# An antibody Fv against ribosomal protein L18

The binder covered a surface of 50S ribosomal protein L18 from Caesalpinioideae made up of a helix, the loop leading into it, and a neighbouring strand running into a histidine-rich tail. The target sequence may represent just one domain. All structures and outcomes here were computed, with no binding measurements behind them.

Target: MGEKRYLLRLFISAKHITANVMDESSCRIVATASTVEHAIKDAFDAKASASAIGEVLAMRLKSEGLGSGVHIDATREIQNKELHSCPKAWAILNAMRNRGFRIVLPHHNSNSYSS

Starting Fv: VH: QVQLVQSGAEVKKPGSSVKVSCKASGYTFTDHYIHWVRQAPGQGLEWIGWIDPGDGDTEYNEKFKGKATITADESTNTAYMELSSLRSEDTAVYYCARNGDKTPFDYWGQGTLVTVSS VL: DIQMTQSPSTLSASVGDRVTITCRSSQSISDSDVGRYIEWYQQKPGKAPKLLIYKISKLQSGVPARFSGSGSGTEFTLTISSLQPDDFATYYCFQRSLFGMTFGQGTKVEVK

Computed backbone of the complex, before any changes:
């Protein structure tokens, strides 16, 4: 049994953002935040931004008992969906980091020339 | 074929505001975010912020929060940046640039000189 | 608040020279998995910047092979293997990371 791993999943479309964190070992979603939620619109004065999604997701993870020192692995999500060019993905990640989570990201030297 | 055409140069007095336009063509406007970048005379480049034209979401460099407001109009394929409470240090060339599929700035507008003087 | 510091600020060179420009993060990070992406741009007077290198080391389409990029962690380089007359310009790095988006201050490459 390895260490617990929490995986970030990002679903960014033209109209909506949904982000969640999954416990890899159990495949259970620990927390979700989405731009379709009225609670997020109310909290951000009807402004459902990528940064707001990251902040809400971070706060919900903390309410589930995941706090400082917890790693959130975004490596495969960034690589598989090529999100390095997506400003909304970075806004979500920055917001979560600003709330104290350690974000795991791809290492460039090992992945620079995969073809 | 991708083109970003910006509005013309502006001369403004301190305390006023200015709204720079950036008209996009050659692609589906809502498929790519638009960035704004400034360059003061003889100085380097500074990132201001971006907008998603599809939903109006924005992010700003903290330095420009309260100074810059970025908007987009889907019906005219045009992004805008408004600068408020202009000061002489706001004198610069302002660029719009398209967020590419693999890079943050794949196509650039020609730049708009905004001069703020008494 | 991340700063990207380029060195040198100005470089005098001759056609044929090997030119190396560095871009270094002010963020002191012991962790090599910060996940930083670097682009390099060329700008000539009165023109908008032009992309040369993206994702640290990938050459943009239409850019001559004499341009290359490398680096990791906090230090990144742009190299021009044999400087050509068209290469006299100002060069900027741009980074994206968990610490935001920032340009370097620029490096002017001028004729000796």
């Amino acid at each position: 049994m390895g260490e617990k791993r929490y995986l970030l999943r990002l679903f960014i479309s033209a109209k909506h953002i949904t982000a969640n964190v999954m416990d890899e070992s159990s495949c259970r979603i620990v927390a979700t935040a989405s731009t379709v939620e009225h609670a997020i619109k109310d909290a951000f004065d009807a402004k459902a931004s990528a940064s707001a999604i990251g902040e809400v997701l971070a706060m919900r993870l903390k309410s589930e008992g995941l706090g400082s020192g917890v790693h959130i692995d975004a490596t495969r999500e960034i690589q598989n969906k090529e999100l390095h060019s997506c400003p909304k993905a970075w806004a979500i990640l920055n917001a979560m980091r600003n709330r104290g989570f350690r974000i795991v990201l791809p290492h460039h030297n090992s992945n620079s020339y995969s073809s | 074929q991708v083109q970003l055409v910006q509005s013309g140069a502006e001369v403004k007095k301190p305390g006023s505001s200015v709204k720079v336009s950036c008209k996009a063509s050659g692609y589906t406007f809502t498929d790519h975010y638009i960035h704004w970048v400034r360059q003061a005379p003889g100085q380097g480049l500074e990132w201001i912020g971006w907008i998603d034209p599809g939903d109006g979401d924005t992010e700003y460099n903290e330095k420009f929060k309260g100074k810059a407001t970025i908007t987009a109009d889907e019906s005219t394929n045009t992004a805008y940046m408004e600068l408020s409470s202009l000061r002489s240090e706001d004198t610069a060339v302002y660029y719009c640039a398209r967020n590419g599929d693999k890079t943050p700035f794949d196509y650039w507008g020609q730049g708009t000189l905004v001069t703020v003087s008494s | 608040d991340i700063q990207m510091t380029q060195s040198p600020s100005t470089l005098s060179a001759s056609v044929g020279d090997r030119v190396t420009i560095t871009c270094r993060s002010s963020q002191s990070i012991s962790d090599s998995d910060v996940g930083r992406y670097i682009e390099w741009y060329q700008q000539k007077p009165g023109k908008a910047p032009k992309l040369l290198i993206y994702k640290i080391s990938k050459l943009q389409s239409g850019v001559p092979a004499r341009f290359s990029g490398s680096g990791s962690g906090t230090e990144f380089t742009l190299t021009i293997s044999s400087l050509q007359p068209d290469d006299f310009a100002t060069y900027y790095c741009f980074q994206r990371s968990l610490f935001g988006m920032t340009f370097g201050q620029g490096t002017k490459v001028e004729v000796k």

Binder residues carry H: or L: for the heavy or light chain, and target residues have no prefix. Numbering is sequential along each chain rather than by an antibody scheme. Each variant was built on the best design so far, called the parent.

## 1. L:S32N, L:S97F, L:M101Y

In CDR-L3, L:Met101 packed on Pro87 and L:Ser97 grazed Trp90 and Asn94, while L:Ser32 in CDR-L1 had no steady contact. The variant underperformed badly in silico and could not be placed reliably. Two new aromatic rings may have crowded the helix.

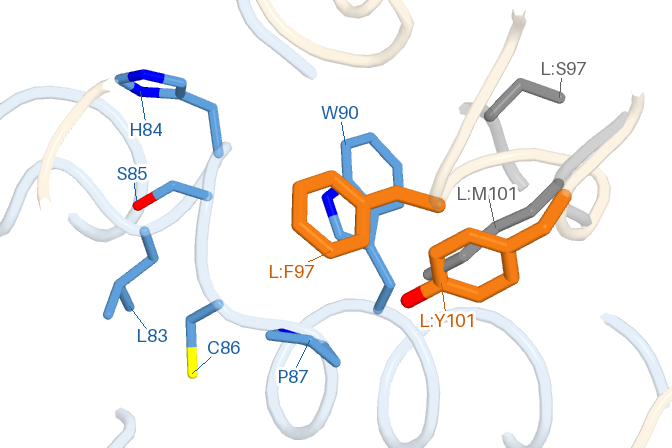
L:S97F and L:M101Y on the parent's pose near Pro87 and Trp90, with old side chains gray, new ones orange and target residues blue. The close-ups each come from a single predicted structure, whose polar contacts are dashed; a bond that most other predictions lack is treated as absent in the text.

## 2. H:G54F, H:D57W, L:Y37N

H:Gly54 in CDR-H2 brushed Ala14. Nearby, H:Asp57 lay against Ser49 and Lys88 and hydrogen-bonded to the Ala50 backbone. L:Tyr37 in CDR-L1 packed on His84, Trp90 and His108. The modelled interface deteriorated sharply, leaving no trustworthy pose. Losing an acid beside Lys88 and a well-packed ring could both have hurt.

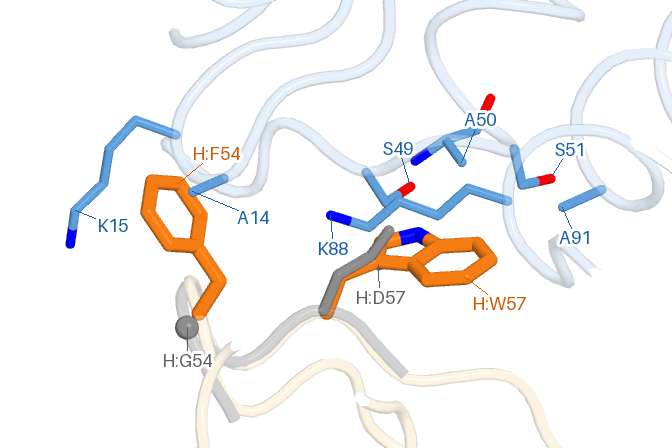
H:D57W and H:G54F on the parent's pose near Ala14, Ala50 and Lys88.

## 3. H:T103L, L:D31N, L:K55H

H:Thr103 in CDR-H3 just reached Ser85, L:Asp31 had no steady partner, and L:Lys55 in CDR-L2 rested on His84. This variant was expected to be a much weaker binder. Its placement was uncertain, though histidine may have lacked lysine's flexible reach.

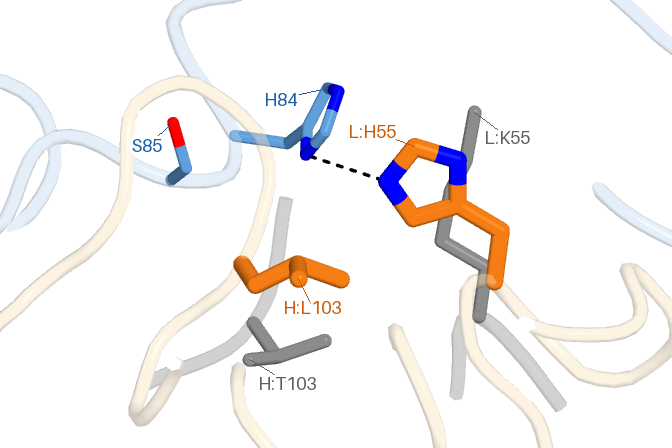
L:K55H and H:T103L beside His84 and Ser85.

## 4. L:K55Q, L:S57L, L:K58F

These changes all fell in CDR-L2, where L:Lys55 met His84 and both L:Ser57 and L:Lys58 skimmed Tyr113. Together they were expected to reduce affinity greatly. No dependable pose emerged to explain why, but the loop had lost considerable charge and polarity.

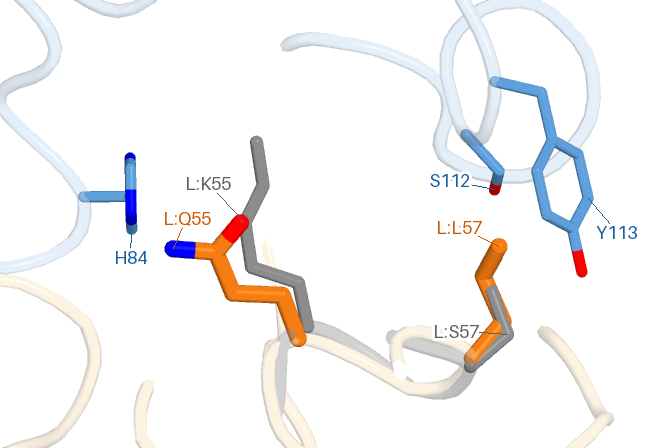
L:K55Q and L:S57L on the parent's pose near His84 and Tyr113.

## 5. H:D57E, L:D33N, L:L98I

H:Asp57 bonded to the Ala50 backbone, and L:Asp33 made no lasting contact. L:Leu98 in CDR-L3 nestled among Leu93, Arg97, Ile103 and Leu105. The variant fell far short of the parent in silico, with its position unresolved. Even conservative changes alter geometry: a longer acid or an earlier branch point may have spoiled a close fit.

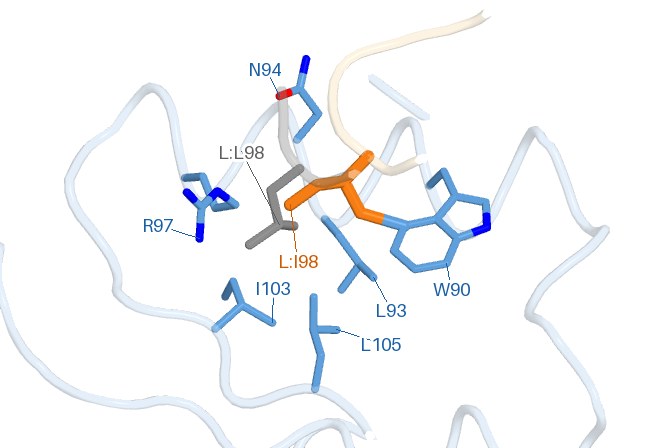
L:L98I among Leu93, Arg97, Ile103 and Leu105.

## 6. L:G35A, L:Y37K, L:M101E

L:Gly35 lightly touched Trp90, Leu105 and Pro106. L:Tyr37 lay on His84, Trp90 and His108, and L:Met101 on Pro87. A much weaker binder was predicted, and no convincing complex formed. Placing charges against these rings probably carried a desolvation cost.

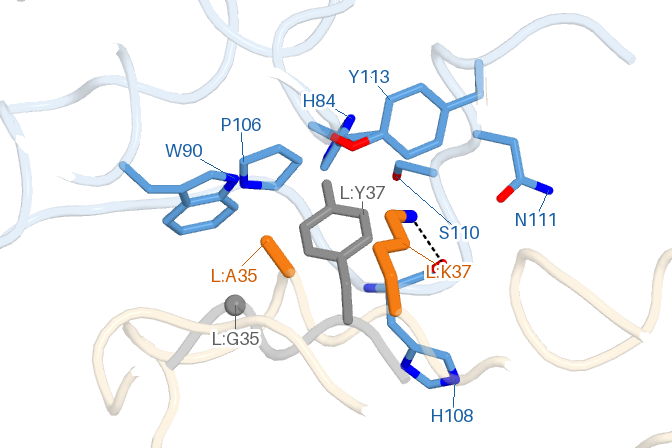
L:Y37K and L:G35A near His84, Trp90 and Pro106.

## 7. H:W50Q, H:D101S, L:L98M

H:Trp50 packed on Pro87 and Lys88, the H:Asp101 backbone bonded to Ser85, and L:Leu98 filled the patch around Leu93. The modelled interface deteriorated severely, and the pose became unreliable. Aromatic faces suit proline rings and lysine methylenes, making the lost tryptophan a plausible culprit.

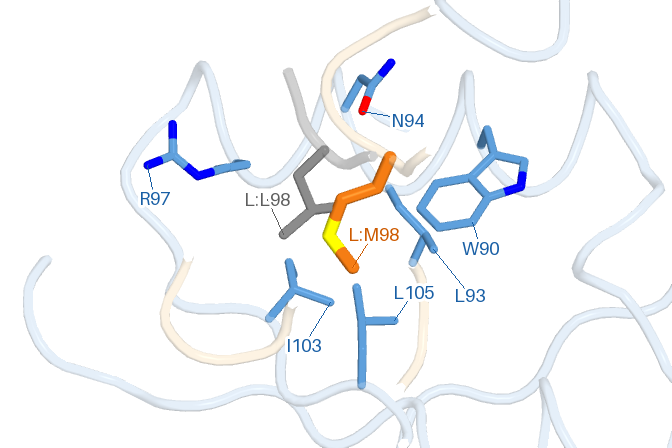
L:L98M on the parent's pose near Leu93, Ile103 and Leu105.

## 8. H:Y33W, H:G100A, L:R36Q

H:Tyr33 in CDR-H1 also covered Pro87 and Lys88. H:Gly100 grazed Ser85, and L:Arg36 grazed His108. In silico, the variant underperformed by a wide margin and found no credible placement. There may have been too little room for the added heavy-chain bulk.

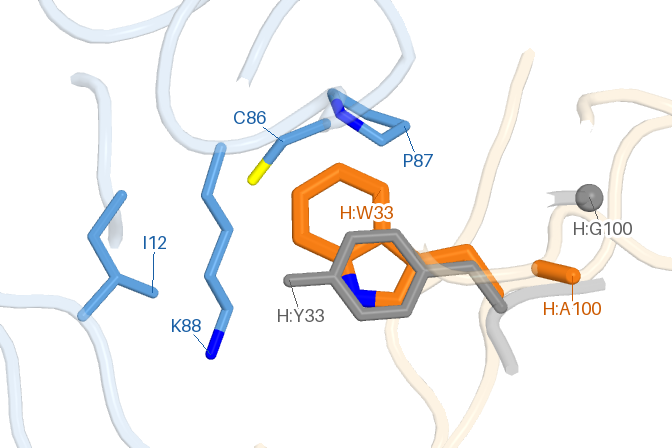
H:Y33W and H:G100A beside Pro87 and Lys88.

## 9. H:G54S, L:D33N, L:R96F

H:Gly54 brushed Ala14, L:Asp33 had no steady contact, and L:Arg96 in CDR-L3 hydrogen-bonded to the His84 backbone. The combination was expected to enhance affinity and became the parent.

H:Ser54 packed on Ala14 and bonded to its backbone, while L:Asn33 lightly met Ile103, Val104 and Leu105. L:Phe96 traded the arginine's hydrogen bond for packing on His84 and Trp90. His84 also gained a bond from the H:Lys102 backbone, and L:Leu98 reached Asn94. Ring packing and the small donor at H:54 probably helped, though neither was isolated. L:D33N had also appeared in variant 5, so it did not ensure a gain.

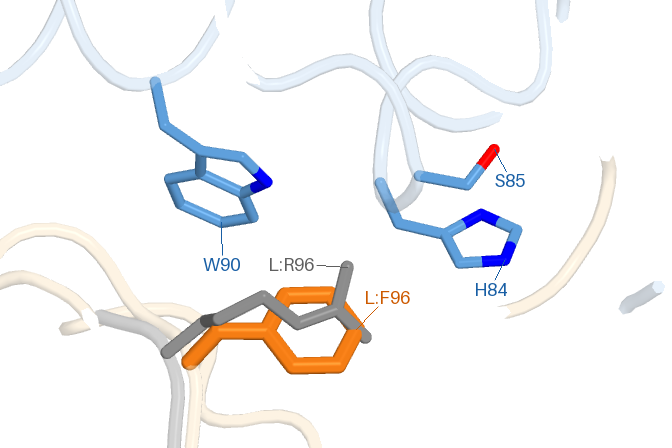
L:R96F beside His84, Ser85 and Trp90.

## 10. H:Y33F, H:P104L, L:I29N

H:Tyr33 lay on Pro87 and Lys88. Neither H:Pro104 in CDR-H3 nor L:Ile29 in CDR-L1 steadily touched the target. The variant outperformed the parent in silico, and all three changes were kept.

H:Phe33 preserved the ring's packing, suggesting that the hydroxyl was dispensable. H:Leu104 reached Ser85, L:Asn29 remained unengaged, and L:Leu98 lost Asn94. The new packing or a more flexible CDR-H3 may have contributed.

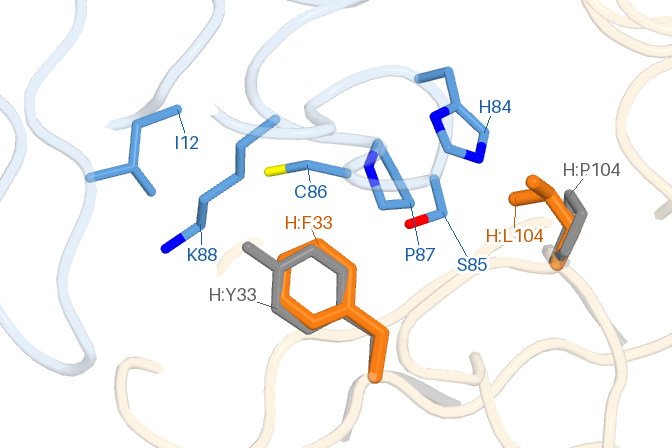
H:Y33F and H:P104L near Ser85, Pro87 and Lys88.

## 11. H:T103M, L:R36L, L:I56L

H:Thr103 skimmed Ser85. His108 was now bonded to the L:Arg36 backbone and packed against L:Ile56 in CDR-L2. The modelled interface improved, making this the new parent.

The new side chains did little directly: H:Met103 grazed Ser85, L:Leu36 grazed Tyr113, and L:Leu56 had no steady contact. However, His108 left L:Tyr37 and packed on L:Asn29. Backbone-to-backbone hydrogen bonds formed between L:Asn29 and His108 and between L:Ser32 and Leu105. The benefit probably came indirectly, from CDR-L1 pairing better with the target's strand and tail.

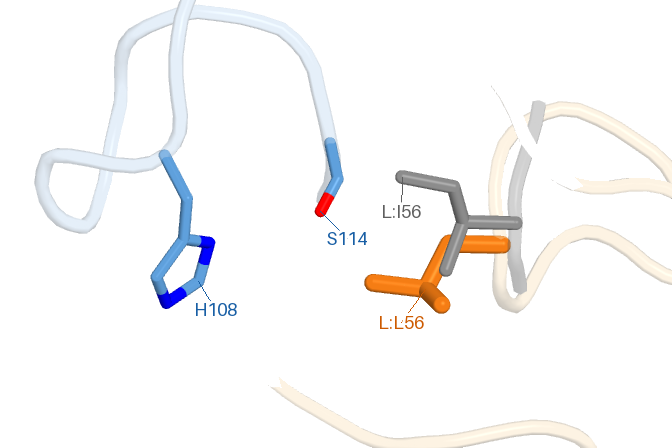
L:I56L near His108 and Ser114.

## 12. H:F33L, L:L56K, L:L98R

H:Phe33 covered Pro87 and Lys88, and L:Leu56 was unengaged. L:Leu98 now touched Trp90, Leu93, Asn94, Arg97, Ile103 and Leu105. The variant was expected to be a weaker binder.

H:Leu33 kept its partners and L:Lys56 found none. L:Arg98 retained only Arg97, bringing like charges together. The pose shifted, breaking the L:Asn29 contacts with His108 and moving the H:Ser54 bond from Ala14 to Lys15. Repulsion and lost nonpolar packing probably outweighed a new salt bridge between H:Glu74 and Lys15.

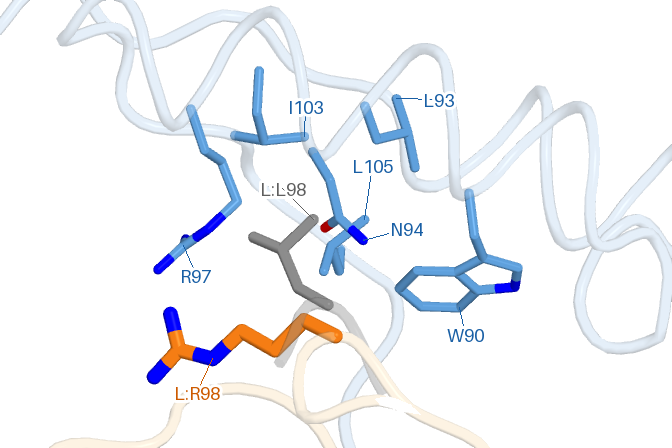
L:L98R near Leu93, Arg97 and Ile103.

## 13. L:S32Y, L:G35S, L:L98N

L:Ser32 paired with the Leu105 backbone and packed on His107. L:Gly35 skimmed Trp90, Leu105 and Pro106, and L:Leu98 sat between helix and strand. These changes were expected to reduce affinity steeply.

L:Tyr32 reached His71 and bonded to Arg102, and L:Ser35 bonded to the Pro106 backbone. L:Asn98 kept Trp90 and Leu105 and bonded through its backbone to Asn94, but lost Leu93, Arg97 and Ile103. The backbone pairings with Leu105 and His108 vanished, as did L:Phe96's packing on Trp90. The new polar contacts apparently could not compensate.

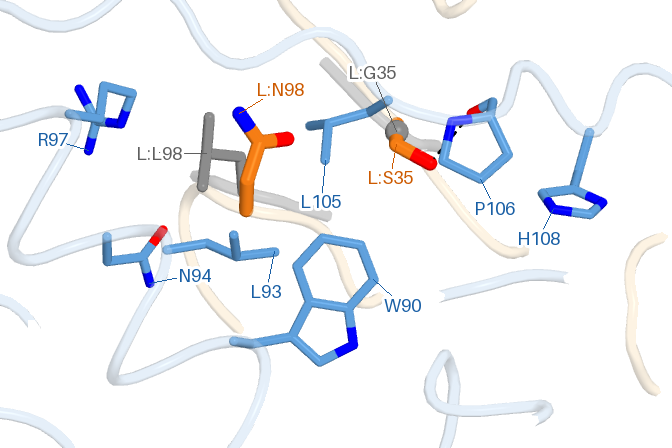
L:L98N and L:G35S near Trp90, Leu105 and Pro106.

## 14. L:Y37V, L:K55M, L:F99P

L:Tyr37 spanned His84, Trp90 and Tyr113, L:Lys55 rested on His84, and L:Phe99 in CDR-L3 lay against Arg97. The variant heavily underperformed the parent in silico.

L:Met55 still met His84, but L:Val37 kept only Trp90, and L:Pro99 merely brushed Asn94 and Arg97. The pose moved, separating H:Ser54 from Ala14 and breaking the L:Asn29 bond to His108. Removing two aromatic faces, one suited to an arginine's cation, was the likeliest cause.

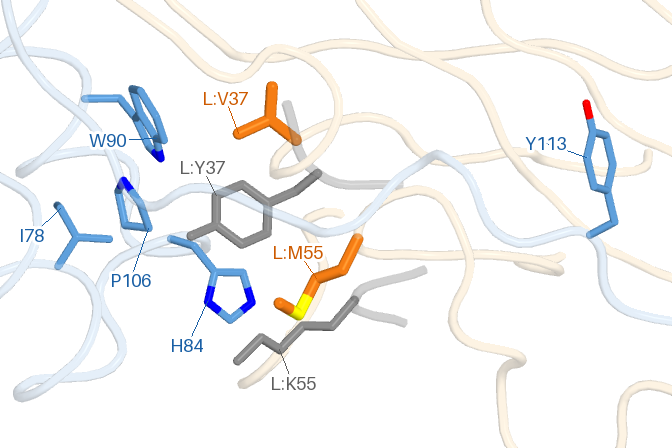
L:Y37V and L:K55M near His84, Trp90 and Tyr113.

## 15. H:E59D, L:S30N, L:Y37L

H:Glu59 in CDR-H2 grazed Pro87 and Ala91, L:Ser30 grazed His107 and His108, and L:Tyr37 bridged His84, Trp90 and Tyr113. The modelled interface deteriorated.

H:Asp59 and L:Asn30 made only glancing contacts. L:Leu37 packed on His84 and His108, while both it and L:Phe96 were out of contact with Trp90. Leucine seemed unable to hold the aromatic cluster together as tyrosine had.

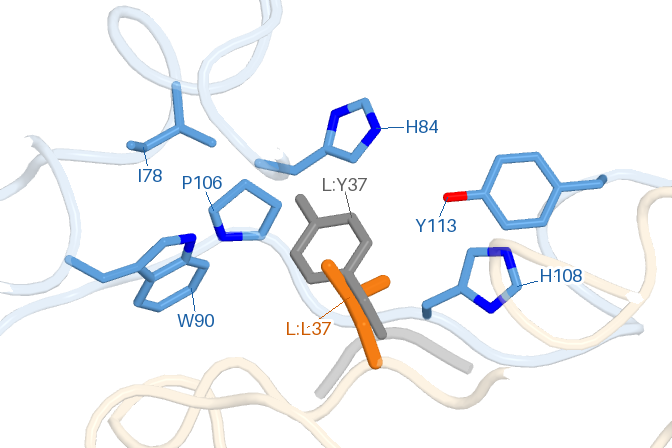
L:Y37L near His84, Trp90 and His108.

## What this target wants

Variant 11 was the best overall, far outperforming the start in silico with a confidently modelled interface. It carried H:Y33F, H:G54S, H:T103M, H:P104L, L:I29N, L:D33N, L:R36L, L:I56L and L:R96F.

Final Fv: VH: QVQLVQSGAEVKKPGSSVKVSCKASGYTFTDHFIHWVRQAPGQGLEWIGWIDPSDGDTEYNEKFKGKATITADESTNTAYMELSSLRSEDTAVYYCARNGDKMLFDYWGQGTLVTVSS VL: DIQMTQSPSTLSASVGDRVTITCRSSQSNSDSNVGLYIEWYQQKPGKAPKLLIYKLSKLQSGVPARFSGSGSGTEFTLTISSLQPDDFATYYCFQFSLFGMTFGQGTKVEVK

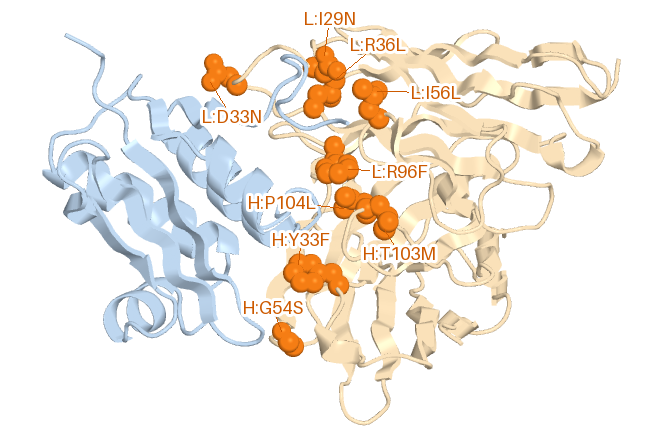
The final complex, with the target pale blue, the binder pale orange and side chains that differ from the start as orange spheres.

Changes always came in groups, so preferences at single positions remain inferences. On the heavy chain, the predictions favored H:Phe33 and H:Trp50 over Pro87 and Lys88, aspartates at H:52, H:55 and H:57 around that lysine, and a small donor at H:54 for Ala14. CDR-H3 held His84 and Ser85 through hydrogen bonds involving backbone atoms.

On the light chain, they favored L:Tyr37 and L:Phe96 against His84 and Trp90, L:Lys55 beside His84, leucine at L:98 in the hydrophobic patch, and L:Phe99 on Arg97. Compact polar residues at L:29, L:32 and L:33 suited the backbone from Ile103 to His108.

The predictions argued against replacing L:Tyr37 or L:Leu98, even conservatively, and against positive charge beside Arg97, larger aromatic rings around Pro87, or new contacts gained at the expense of CDR-L1's backbone pairing.